Target, a HEPN domain-containing protein from a Candidatus Bathyarchaeota archaeon: MSEAKPSGDDYLFEIAVFLATSALNCMDEPHLYGPFRLLDALSKIVDLPKYAPCLKEDPFLQRIKAIVDEKKFLIMYNVEEFRRAIDEVVKMLAKELKRRYLETSDKEK

Starting binder, an antibody Fv with heavy and light chains: VH: QVQLQQSGPGLVKPSGTLSLTCAVSGASSYGNQIRSWVRQSPGRGLEWIGGILDSDNIAYSPSLKSRVTMSVDQPKNQFSLHLTSVTAADTAVYYCARRRKYGTYWGQGTLVTVSS VL: DIQLTQSPSSLSVSVGDRVTITCRASQAIYKDLAWYQQKPGKAPKLLLYAADKLASGVPSRFSGSGSGTDFTLTISSLQPEDFATYYCQHDLLALFFGGGTKVEIK

Computed backbone of the complex, before any changes:
Amino acid sequence: MSEAKPSGDDYLFEIAVFLATSALNCMDEPHLYGPFRLLDALSKIVDLPKYAPCLKEDPFLQRIKAIVDEKKFLIMYNVEEFRRAIDEVVKMLAKELKRRYLETSDKEK
Amino acid sequence: QVQLQQSGPGLVKPSGTLSLTCAVSGASSYGNQIRSWVRQSPGRGLEWIGGILDSDNIAYSPSLKSRVTMSVDQPKNQFSLHLTSVTAADTAVYYCARRRKYGTYWGQGTLVTVSS
Amino acid sequence: DIQLTQSPSSLSVSVGDRVTITCRASQAIYKDLAWYQQKPGKAPKLLLYAADKLASGVPSRFSGSGSGTDFTLTISSLQPEDFATYYCQHDLLALFFGGGTKVEIK
């Protein structure tokens, strides 16, 4: 049996399909499915370099993916812990985004 | 109309493997849907066994996680349950269930008896 | 874990009675609660979803209310075909059920 990976273009197309169908289905699903599917999308985006060799893996995003893949299932057991896990991811991303912006600004000087 | 038809043996020996299949008709095999197995025994009521959102999002009941696997045959629009190392405590009516939106469609149920 | 506690576990009632069954979740679940009816030897049948929305083909004597942790199923005037066991269910990724309420003829 072949185990060939999709190309980077194919993988990107699959993410687009996932996002569009998730948006449509969330119209008629419980509202917590929205955050769950968005975390899935984030995890899929972090994997893009595995299918597009011109992209380099980002160690920070790999840490985000590890948190997301584990913590998304809290939706089944503890809604408040699920909320806190999302809040943690958002804060980590915001802090790292600010760090990268300041680093870029220093280099332009 | 969506219909779920279950198949599989109703008698399983202790320490063996319980295997059931659910065939879905009247609905697409593709798209967002949750495929689940639930069981019901006289003293314990309805117990969720596990659910499949997609190949990357499978969740199992913590009490059964070490013994259960579930899978989907997308082209046949079928999904399956395998529960290993069964004991008398696993005797129950097993239901498959499918949810695409609010609410859930159920199979007819299969009584599985674990007995020598 | 999310646990659902139904009350009462059984009711002895007459045709025409108003029946009220409660379901309490161990944590807030918004309106992600369904109600099912089950008769012996049959699969559960969906009555209500999203706490208060009536499933297709279900008579209007069935109604639901609640959000957060406390939910109620009401049968306004019990009919002979309504003698059954009723389950609440947290209807999300996992299917967590209450212990059931058996509604029996008095």
């Amino acid at each position: 049996m072949s185990e060939a990976k999709p190309s980077g273009d194919d993988y990107l197309f699959e993410i687009a399909v996932f996002l569009a169908t998730s948006a449509l289905n969330c119209m008629d699903e419980p509202h917590l499915y929205g955050p769950f599917r968005l975390l899935d999308a984030l995890s899929k985006i972090v994997d893009l370099p595995k299918y597009a060799p011109c992209l380099k893996e980002d160690p920070f995003l790999q840490r985000i993916k590890a948190i997301v893949d584990e913590k998304k299932f809290l939706i089944m057991y503890n809604v408040e812990e699920f909320r806190r896990a999302i809040d943690e991811v958002v804060k980590m991303l915001a802090k790292e985004l600010k760090r990268r912006y300041l680093e870029t600004s220093d280099k332009e000087k | 109309q969506v219909q779920l038809q279950q198949s599989g043996p109703g008698l399983v020996k202790p320490s063996g493997t319980l295997s059931l299949t659910c065939a879905v008709s009247g609905a697409s095999s593709y798209g967002n849907q949750i495929r689940s197995w639930v069981r019901q025994s006289p003293g314990r009521g309805l117990e969720w066994i596990g659910g499949i959102l997609d190949s990357d999002n499978i969740a199992y009941s913590p009490s059964l996680k070490s013994r259960v696997t579930m899978s989907v045959d997308q082209p046949k629009n079928q999904f399956s349950l395998h529960l290993t190392s069964v004991t008398a405590a696993d005797t129950a009516v097993y239901y498959c269930a499918r949810r695409r939106k609010y609410g859930t469609y159920w199979g007819q149920g299969t009584l599985v008896t674990v007995s020598s | 874990d999310i646990q659902l506690t139904q009350s009462p576990s059984s009711l002895s009632v007459s045709v025409g009675d108003r029946v009220t069954i409660t379901c309490r979740a161990s944590q807030a679940i918004y309106k992600d609660l369904a109600w099912y009816q089950q008769k012996p030897g049959k699969a559960p049948k969906l009555l209500l979803y999203a706490a208060d929305k009536l499933a297709s083909g279900v008579p209007s004597r069935f109604s639901g209310s609640g959000s957060g942790t406390d939910f109620t199923l009401t049968i306004s005037s019990l009919q002979p075909e309504d003698f059954a066991t009723y389950y609440c269910q947290h209807d999300l990724l996992a299917l967590f059920f209450g212990g059931g309420t058996k509604v029996e003829i008095k």

The site is mostly helical. Target Y33, F36, F73, I75, M76 and Y77 form an aromatic and hydrophobic surface, flanked by polar groups at N25, D28 and E29 and at R37, D40, K44 and K72. Numbering is sequential along each chain and follows no antibody scheme. All structures and binding effects here are model predictions, not experimental findings.

The first mutant is heavy R100→Y + light L93→Y. Heavy R100 grazes target N25 and E29, while light L93 lies against target F36, F73 and M76. The predicted effect on binding is favorable, and both swaps are carried forward. Heavy Y100 only brushes target N25, but light Y93 contacts target Y33, F36, I75 and M76 and takes over a backbone hydrogen bond to Y33 from light L92. A broad ring plausibly suits this hydrophobic patch, though neither swap can be credited alone.

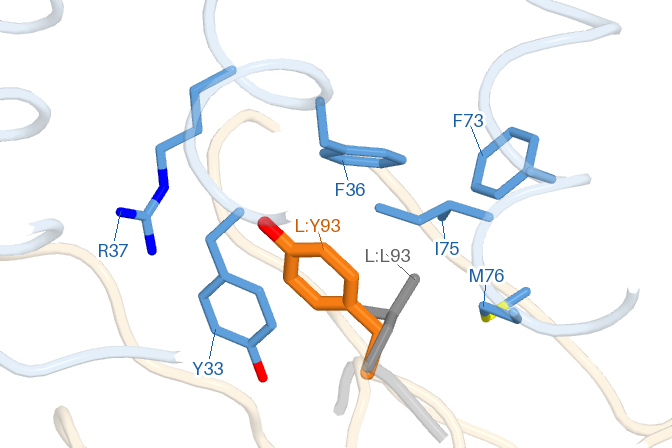
Light L93→Y among target Y33, F36, R37, F73, I75 and M76, with the old side chain gray, the new one orange and the target's residues blue. These views use one predicted model apiece and draw its polar contacts as dashes; the text counts only contacts that most of the models share.

Heavy Y60→F removes the hydroxyl from a residue that just reaches target Y77. Predicted affinity is on a par with the best design so far, and the swap is not kept. Heavy F60 makes the same faint contact, so the hydroxyl appears to contribute little.

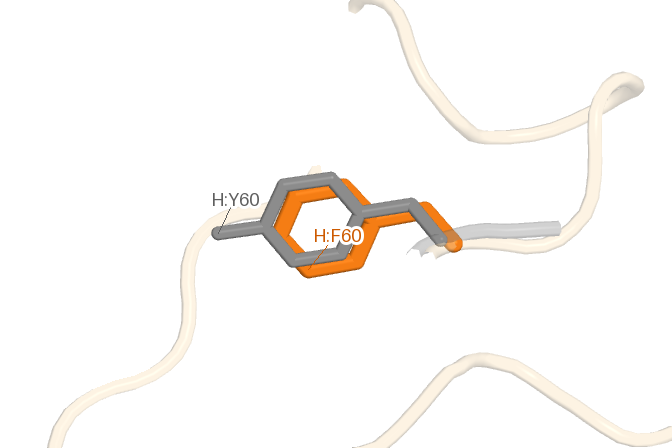
Heavy Y60→F, with no target residue near enough to be drawn.

Heavy Y102→K replaces a CDR-H3 ring lying across target D28, E29 and P30. In the model, this mutant seems to bind less strongly than the best design so far, so tyrosine stays. The lysine reaches only target D28, and neighboring heavy K101 loses its salt bridge to that residue. Even beside acidic groups, a second positive charge is apparently a poor substitute for the ring's coverage.

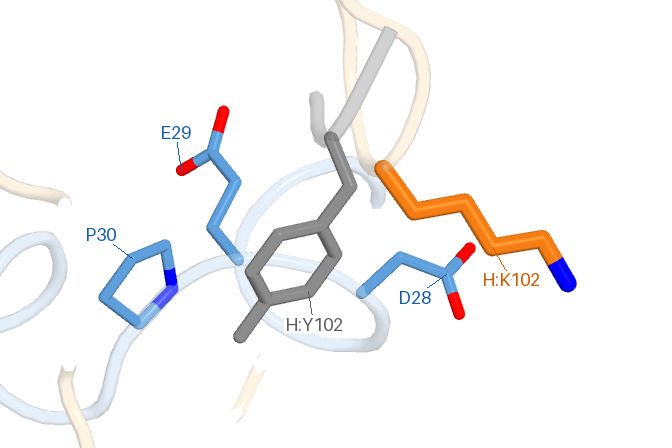
Heavy Y102→K beside target D28, E29 and P30.

Light Y93→H changes the ring that sits among target Y33, F36, I75 and M76. The swap is expected to weaken the complex and is dropped. Histidine touches the same residues, while the backbone hydrogen bond to target Y33 returns to light L92. A smaller, more polar ring probably fills this hydrophobic patch less well.

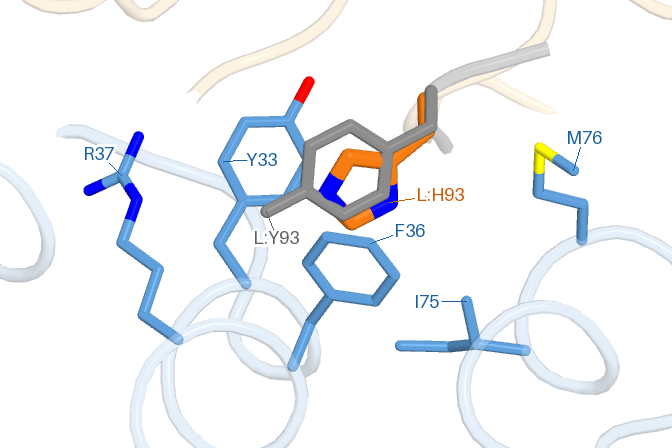
Light Y93→H among target Y33, F36, R37, I75 and M76.

In heavy D54→P + light D91→G, the heavy aspartate has been forming a salt bridge with target R37, and the light one skims target P30 and Y33. Predicted binding is tentatively reduced, and neither swap is kept. Neither new residue holds a steady target contact, and light A94 slips off target M76. The lost charge pair is a likely cost, but proline and glycine may also each disturb the shape of their loops.

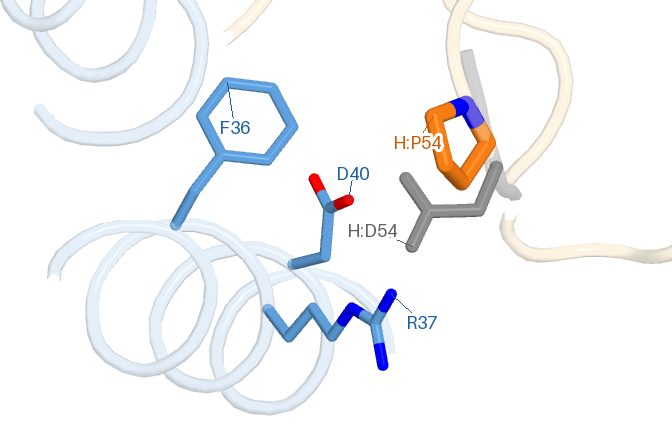
Heavy D54→P near target F36, R37 and D40.

Heavy Y100→I alters a residue whose only contact is a glancing one with target N25. Of the two designs, the predicted better binder is the best so far, which stays. Isoleucine makes no lasting contact, heavy R99 loses its hold on target P30 and Y33, and heavy N32 leaves target R37. The effect looks indirect: a side chain branched close to the backbone may shift CDR-H3.

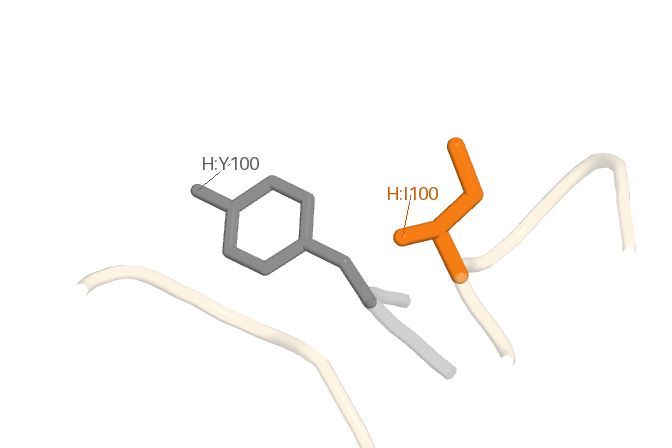
Heavy Y100→I, with the old binder laid onto the new pose and no target residue near enough to be drawn.

Light L92→M exchanges a side chain resting against target L32, Y33 and I75. The computed effect on binding is neutral, and leucine is retained. Methionine meets the same residues, although light Y93 loses touch with target I75. Either medium-sized hydrophobic side chain seems to serve here.

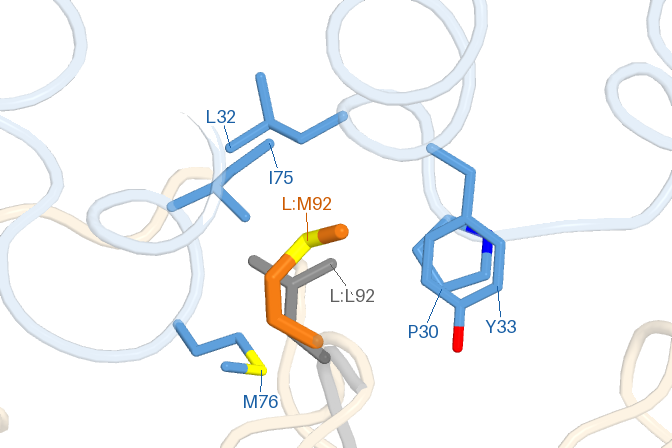
Light L92→M among target P30, L32, Y33, I75 and M76.

The next mutant is heavy N57→Y + heavy Y102→R. Heavy N57 hydrogen-bonds to target D40 and K72 and touches F36 and F73, while heavy Y102 covers target D28, E29 and P30. The result is a large predicted loss of affinity, and both swaps are discarded. Heavy Y57 lies against target D40, K72 and F73 without the hydrogen bonds. Heavy R102 gains a salt bridge to target D28 but, like lysine, gives up E29 and P30. Both changes plausibly hurt, in unknown proportion.

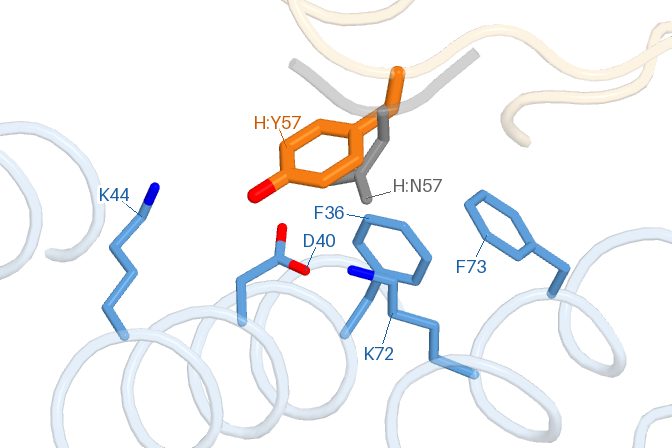
Heavy N57→Y near target F36, D40, K44, K72 and F73.

Heavy N57→D + light F96→L changes the same hydrogen-bonding asparagine, together with a ring that rests on target Y77. This mutant appears, by prediction, to bind less strongly than the best design so far and is set aside. Heavy D57 forms a salt bridge with target K72 but also puts negative charge beside D40. Light L96 loses target Y77 and only grazes M76. Charge repulsion, the missing ring or both could be responsible.

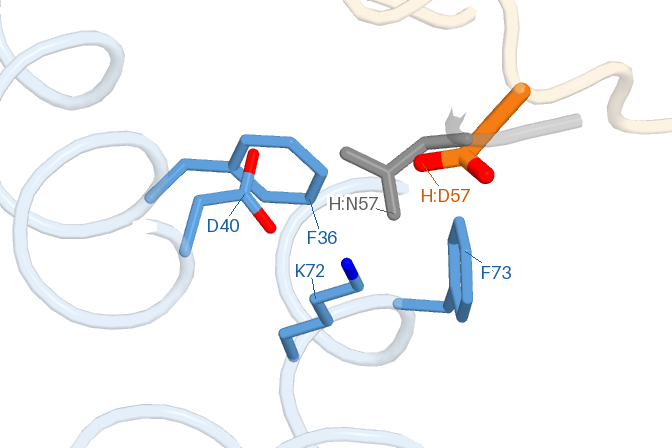
Heavy N57→D near target F36, D40, K72 and F73.

Heavy K101→R modifies a residue that forms a salt bridge with target D28 and touches N25 and E29. The swap is expected to strengthen the complex, and it joins the best design so far. Arginine keeps the salt bridge and adds a hydrogen bond to target N25. Heavy Y100 now also hydrogen-bonds to N25, and heavy N32 to target R37. The guanidinium group likely helps because it can engage an acid and a neighboring amide at once.

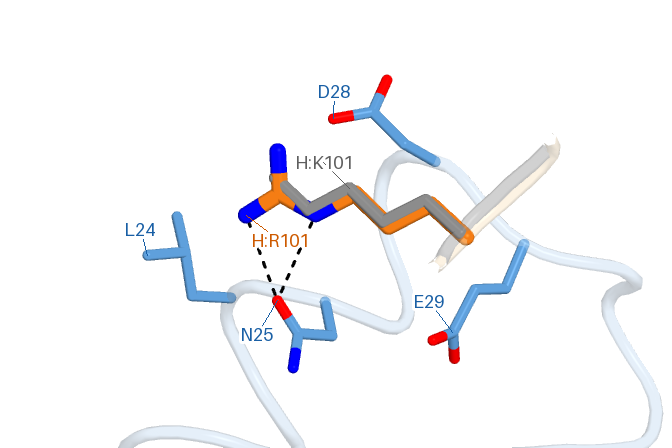
Heavy K101→R beside target L24, N25, D28 and E29.

Heavy S55→P + heavy D56→S alters the tip of CDR-H2, where S55 brushes target F18, D40 and K44 and D56 has no steady contact. Binding is tentatively computed to fall, so the pair is not adopted. Neither replacement engages the target, and heavy D54 loses its salt bridge with target R37. A change in loop shape could explain this, though the swaps are not tested separately.

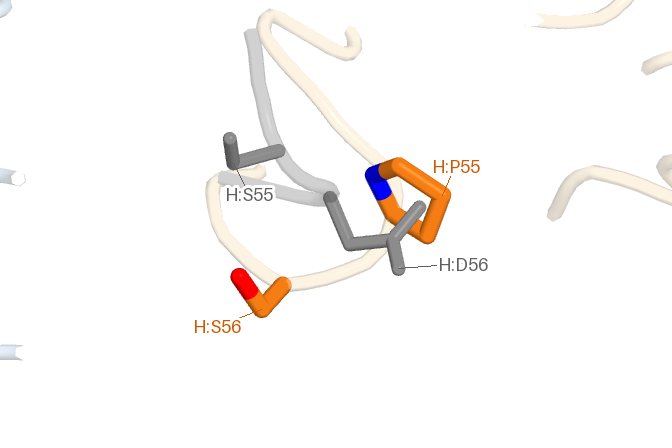
Heavy S55→P + heavy D56→S, with the old binder laid onto the new pose and no target residue near enough to be drawn.

Heavy R101→Y replaces the arginine that links target N25 and D28 and touches E29. Between this mutant and the best design so far, the prediction favors the latter by a wide margin, and arginine stays. Tyrosine still hydrogen-bonds to target N25 but abandons D28 and E29, while heavy N32 and Y100 lose their own bonds to N25. Since lysine and arginine both pair with target D28, positive charge appears to be the main requirement here.

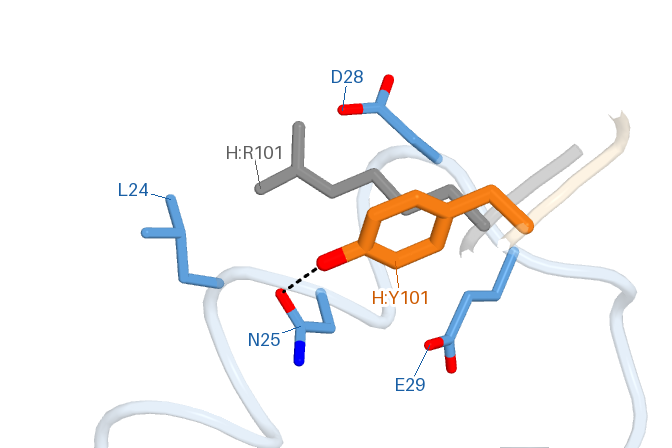
Heavy R101→Y beside target L24, N25, D28 and E29.

In heavy I34→L + heavy G103→I, the original isoleucine contacts target Y33 and the glycine has no steady partner on the target. The predicted effect on binding is favorable, and both swaps are carried forward. Heavy L34 only skims target Y33, and heavy I103 makes no lasting contact, so their own contacts do not explain the gain. Heavy L53 moves from target F73 onto Y33 and F36, which suggests that the loops settle differently.

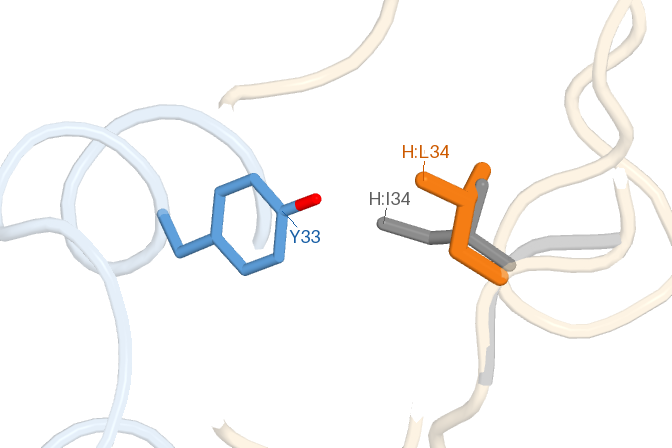
Heavy I34→L next to target Y33.

Heavy N32→D + heavy N57→Y changes two asparagines. The first hydrogen-bonds to target N25 and touches R37, and the second bonds to target D40 and K72. Predicted affinity drops sharply, and both asparagines are retained. Heavy D32 keeps the bond to target N25 and gains a salt bridge with R37, but sits near the like charge of E29. Heavy Y57 bonds to target D40 but no longer to K72, and a salt bridge between heavy D56 and target K44 disappears. Both mutants with heavy Y57 fare far worse in the model, which casts suspicion on the bulky ring without isolating it.

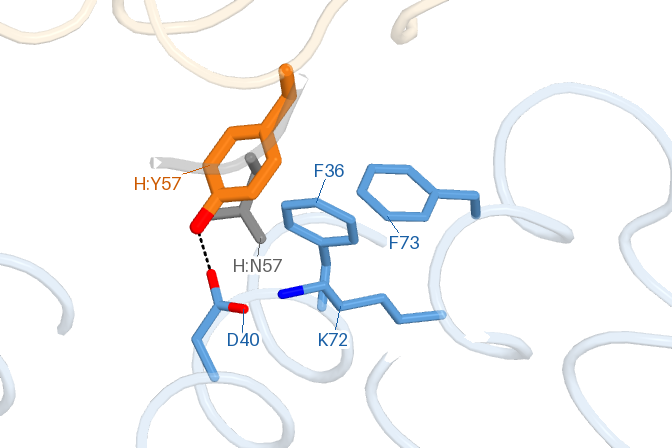
Heavy N57→Y near target F36, D40, K72 and F73.

Heavy L53→V shortens a side chain that lies against target Y33 and F36. The modelled mutant seems to bind far less strongly than the best design so far, and leucine is kept. Valine has no steady target contact, and heavy N32 comes away from target N25. Valine is probably too short to reach the two rings.

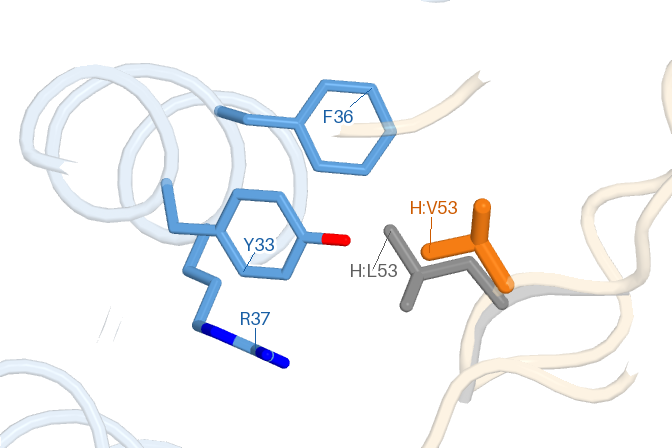
Heavy L53→V near target Y33, F36 and R37.

Light Y30→Q replaces a ring set against target H31. The swap is expected to weaken the complex and is not kept. Glutamine only just reaches the histidine, with no other contact changing, so the loss of ring-to-ring contact is the likely cause.

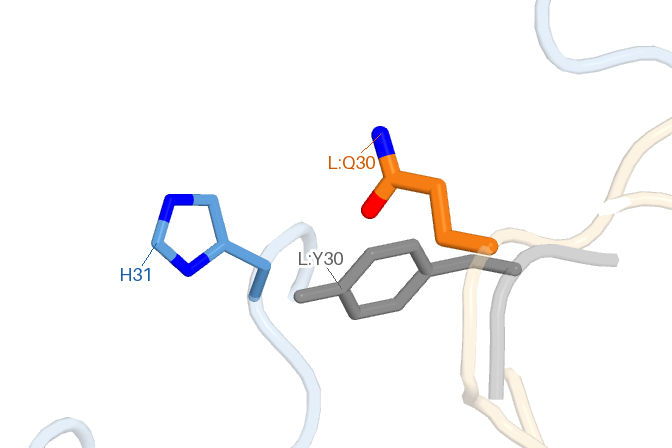
Light Y30→Q next to target H31.

The best design overall carries heavy I34→L + R100→Y + K101→R + G103→I and light L93→Y. It is predicted to bind far better than the starting design, and its interface is modelled with confidence.

Final sequences: VH: QVQLQQSGPGLVKPSGTLSLTCAVSGASSYGNQLRSWVRQSPGRGLEWIGGILDSDNIAYSPSLKSRVTMSVDQPKNQFSLHLTSVTAADTAVYYCARRYRYITYWGQGTLVTVSS VL: DIQLTQSPSSLSVSVGDRVTITCRASQAIYKDLAWYQQKPGKAPKLLLYAADKLASGVPSRFSGSGSGTDFTLTISSLQPEDFATYYCQHDLYALFFGGGTKVEIK

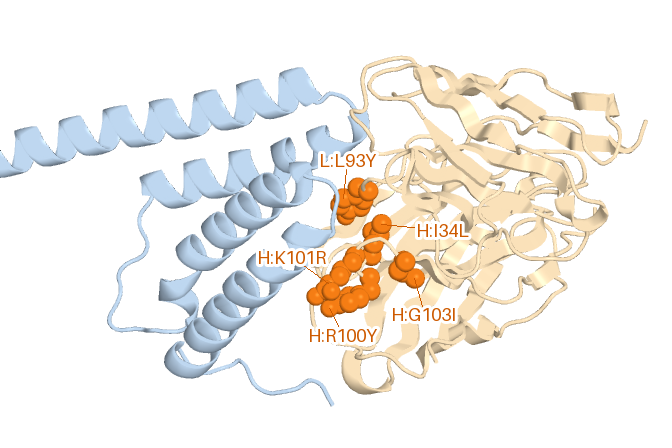
The whole final complex, with the target pale blue, the binder pale orange and the side chains that differ from the start as orange spheres.

On the target's hydrophobic surface, the predictions favor side chains large enough to reach and cover it: leucine at heavy 53 against target Y33 and F36, tyrosine at light 93 against target F36, F73 and M76, and leucine or methionine at light 92. Around the edges they favor tyrosine at light 30 against target H31 and at heavy 102 over target D28 and E29, and more tentatively phenylalanine at light 96 against target Y77.

At target N25 and D28, they favor positive charge at heavy 101, arginine above lysine, with tyrosine rather than isoleucine at heavy 100. Where the target mixes acids and bases, the preferred designs keep neutral asparagines at heavy 32 and 57, along with heavy D54 facing target R37, although this evidence comes from paired swaps. Heavy L34 and I103 are favored as a pair, for reasons that remain unclear.

The predictions argue against shrinking the hydrophobic contacts, removing the charge at heavy 101, trading the ring at heavy 102 for a basic residue and, less certainly, putting proline in CDR-H2. A new salt bridge is not enough in itself, since mutants that gain one while losing other contacts or approaching a like charge are predicted to bind less well.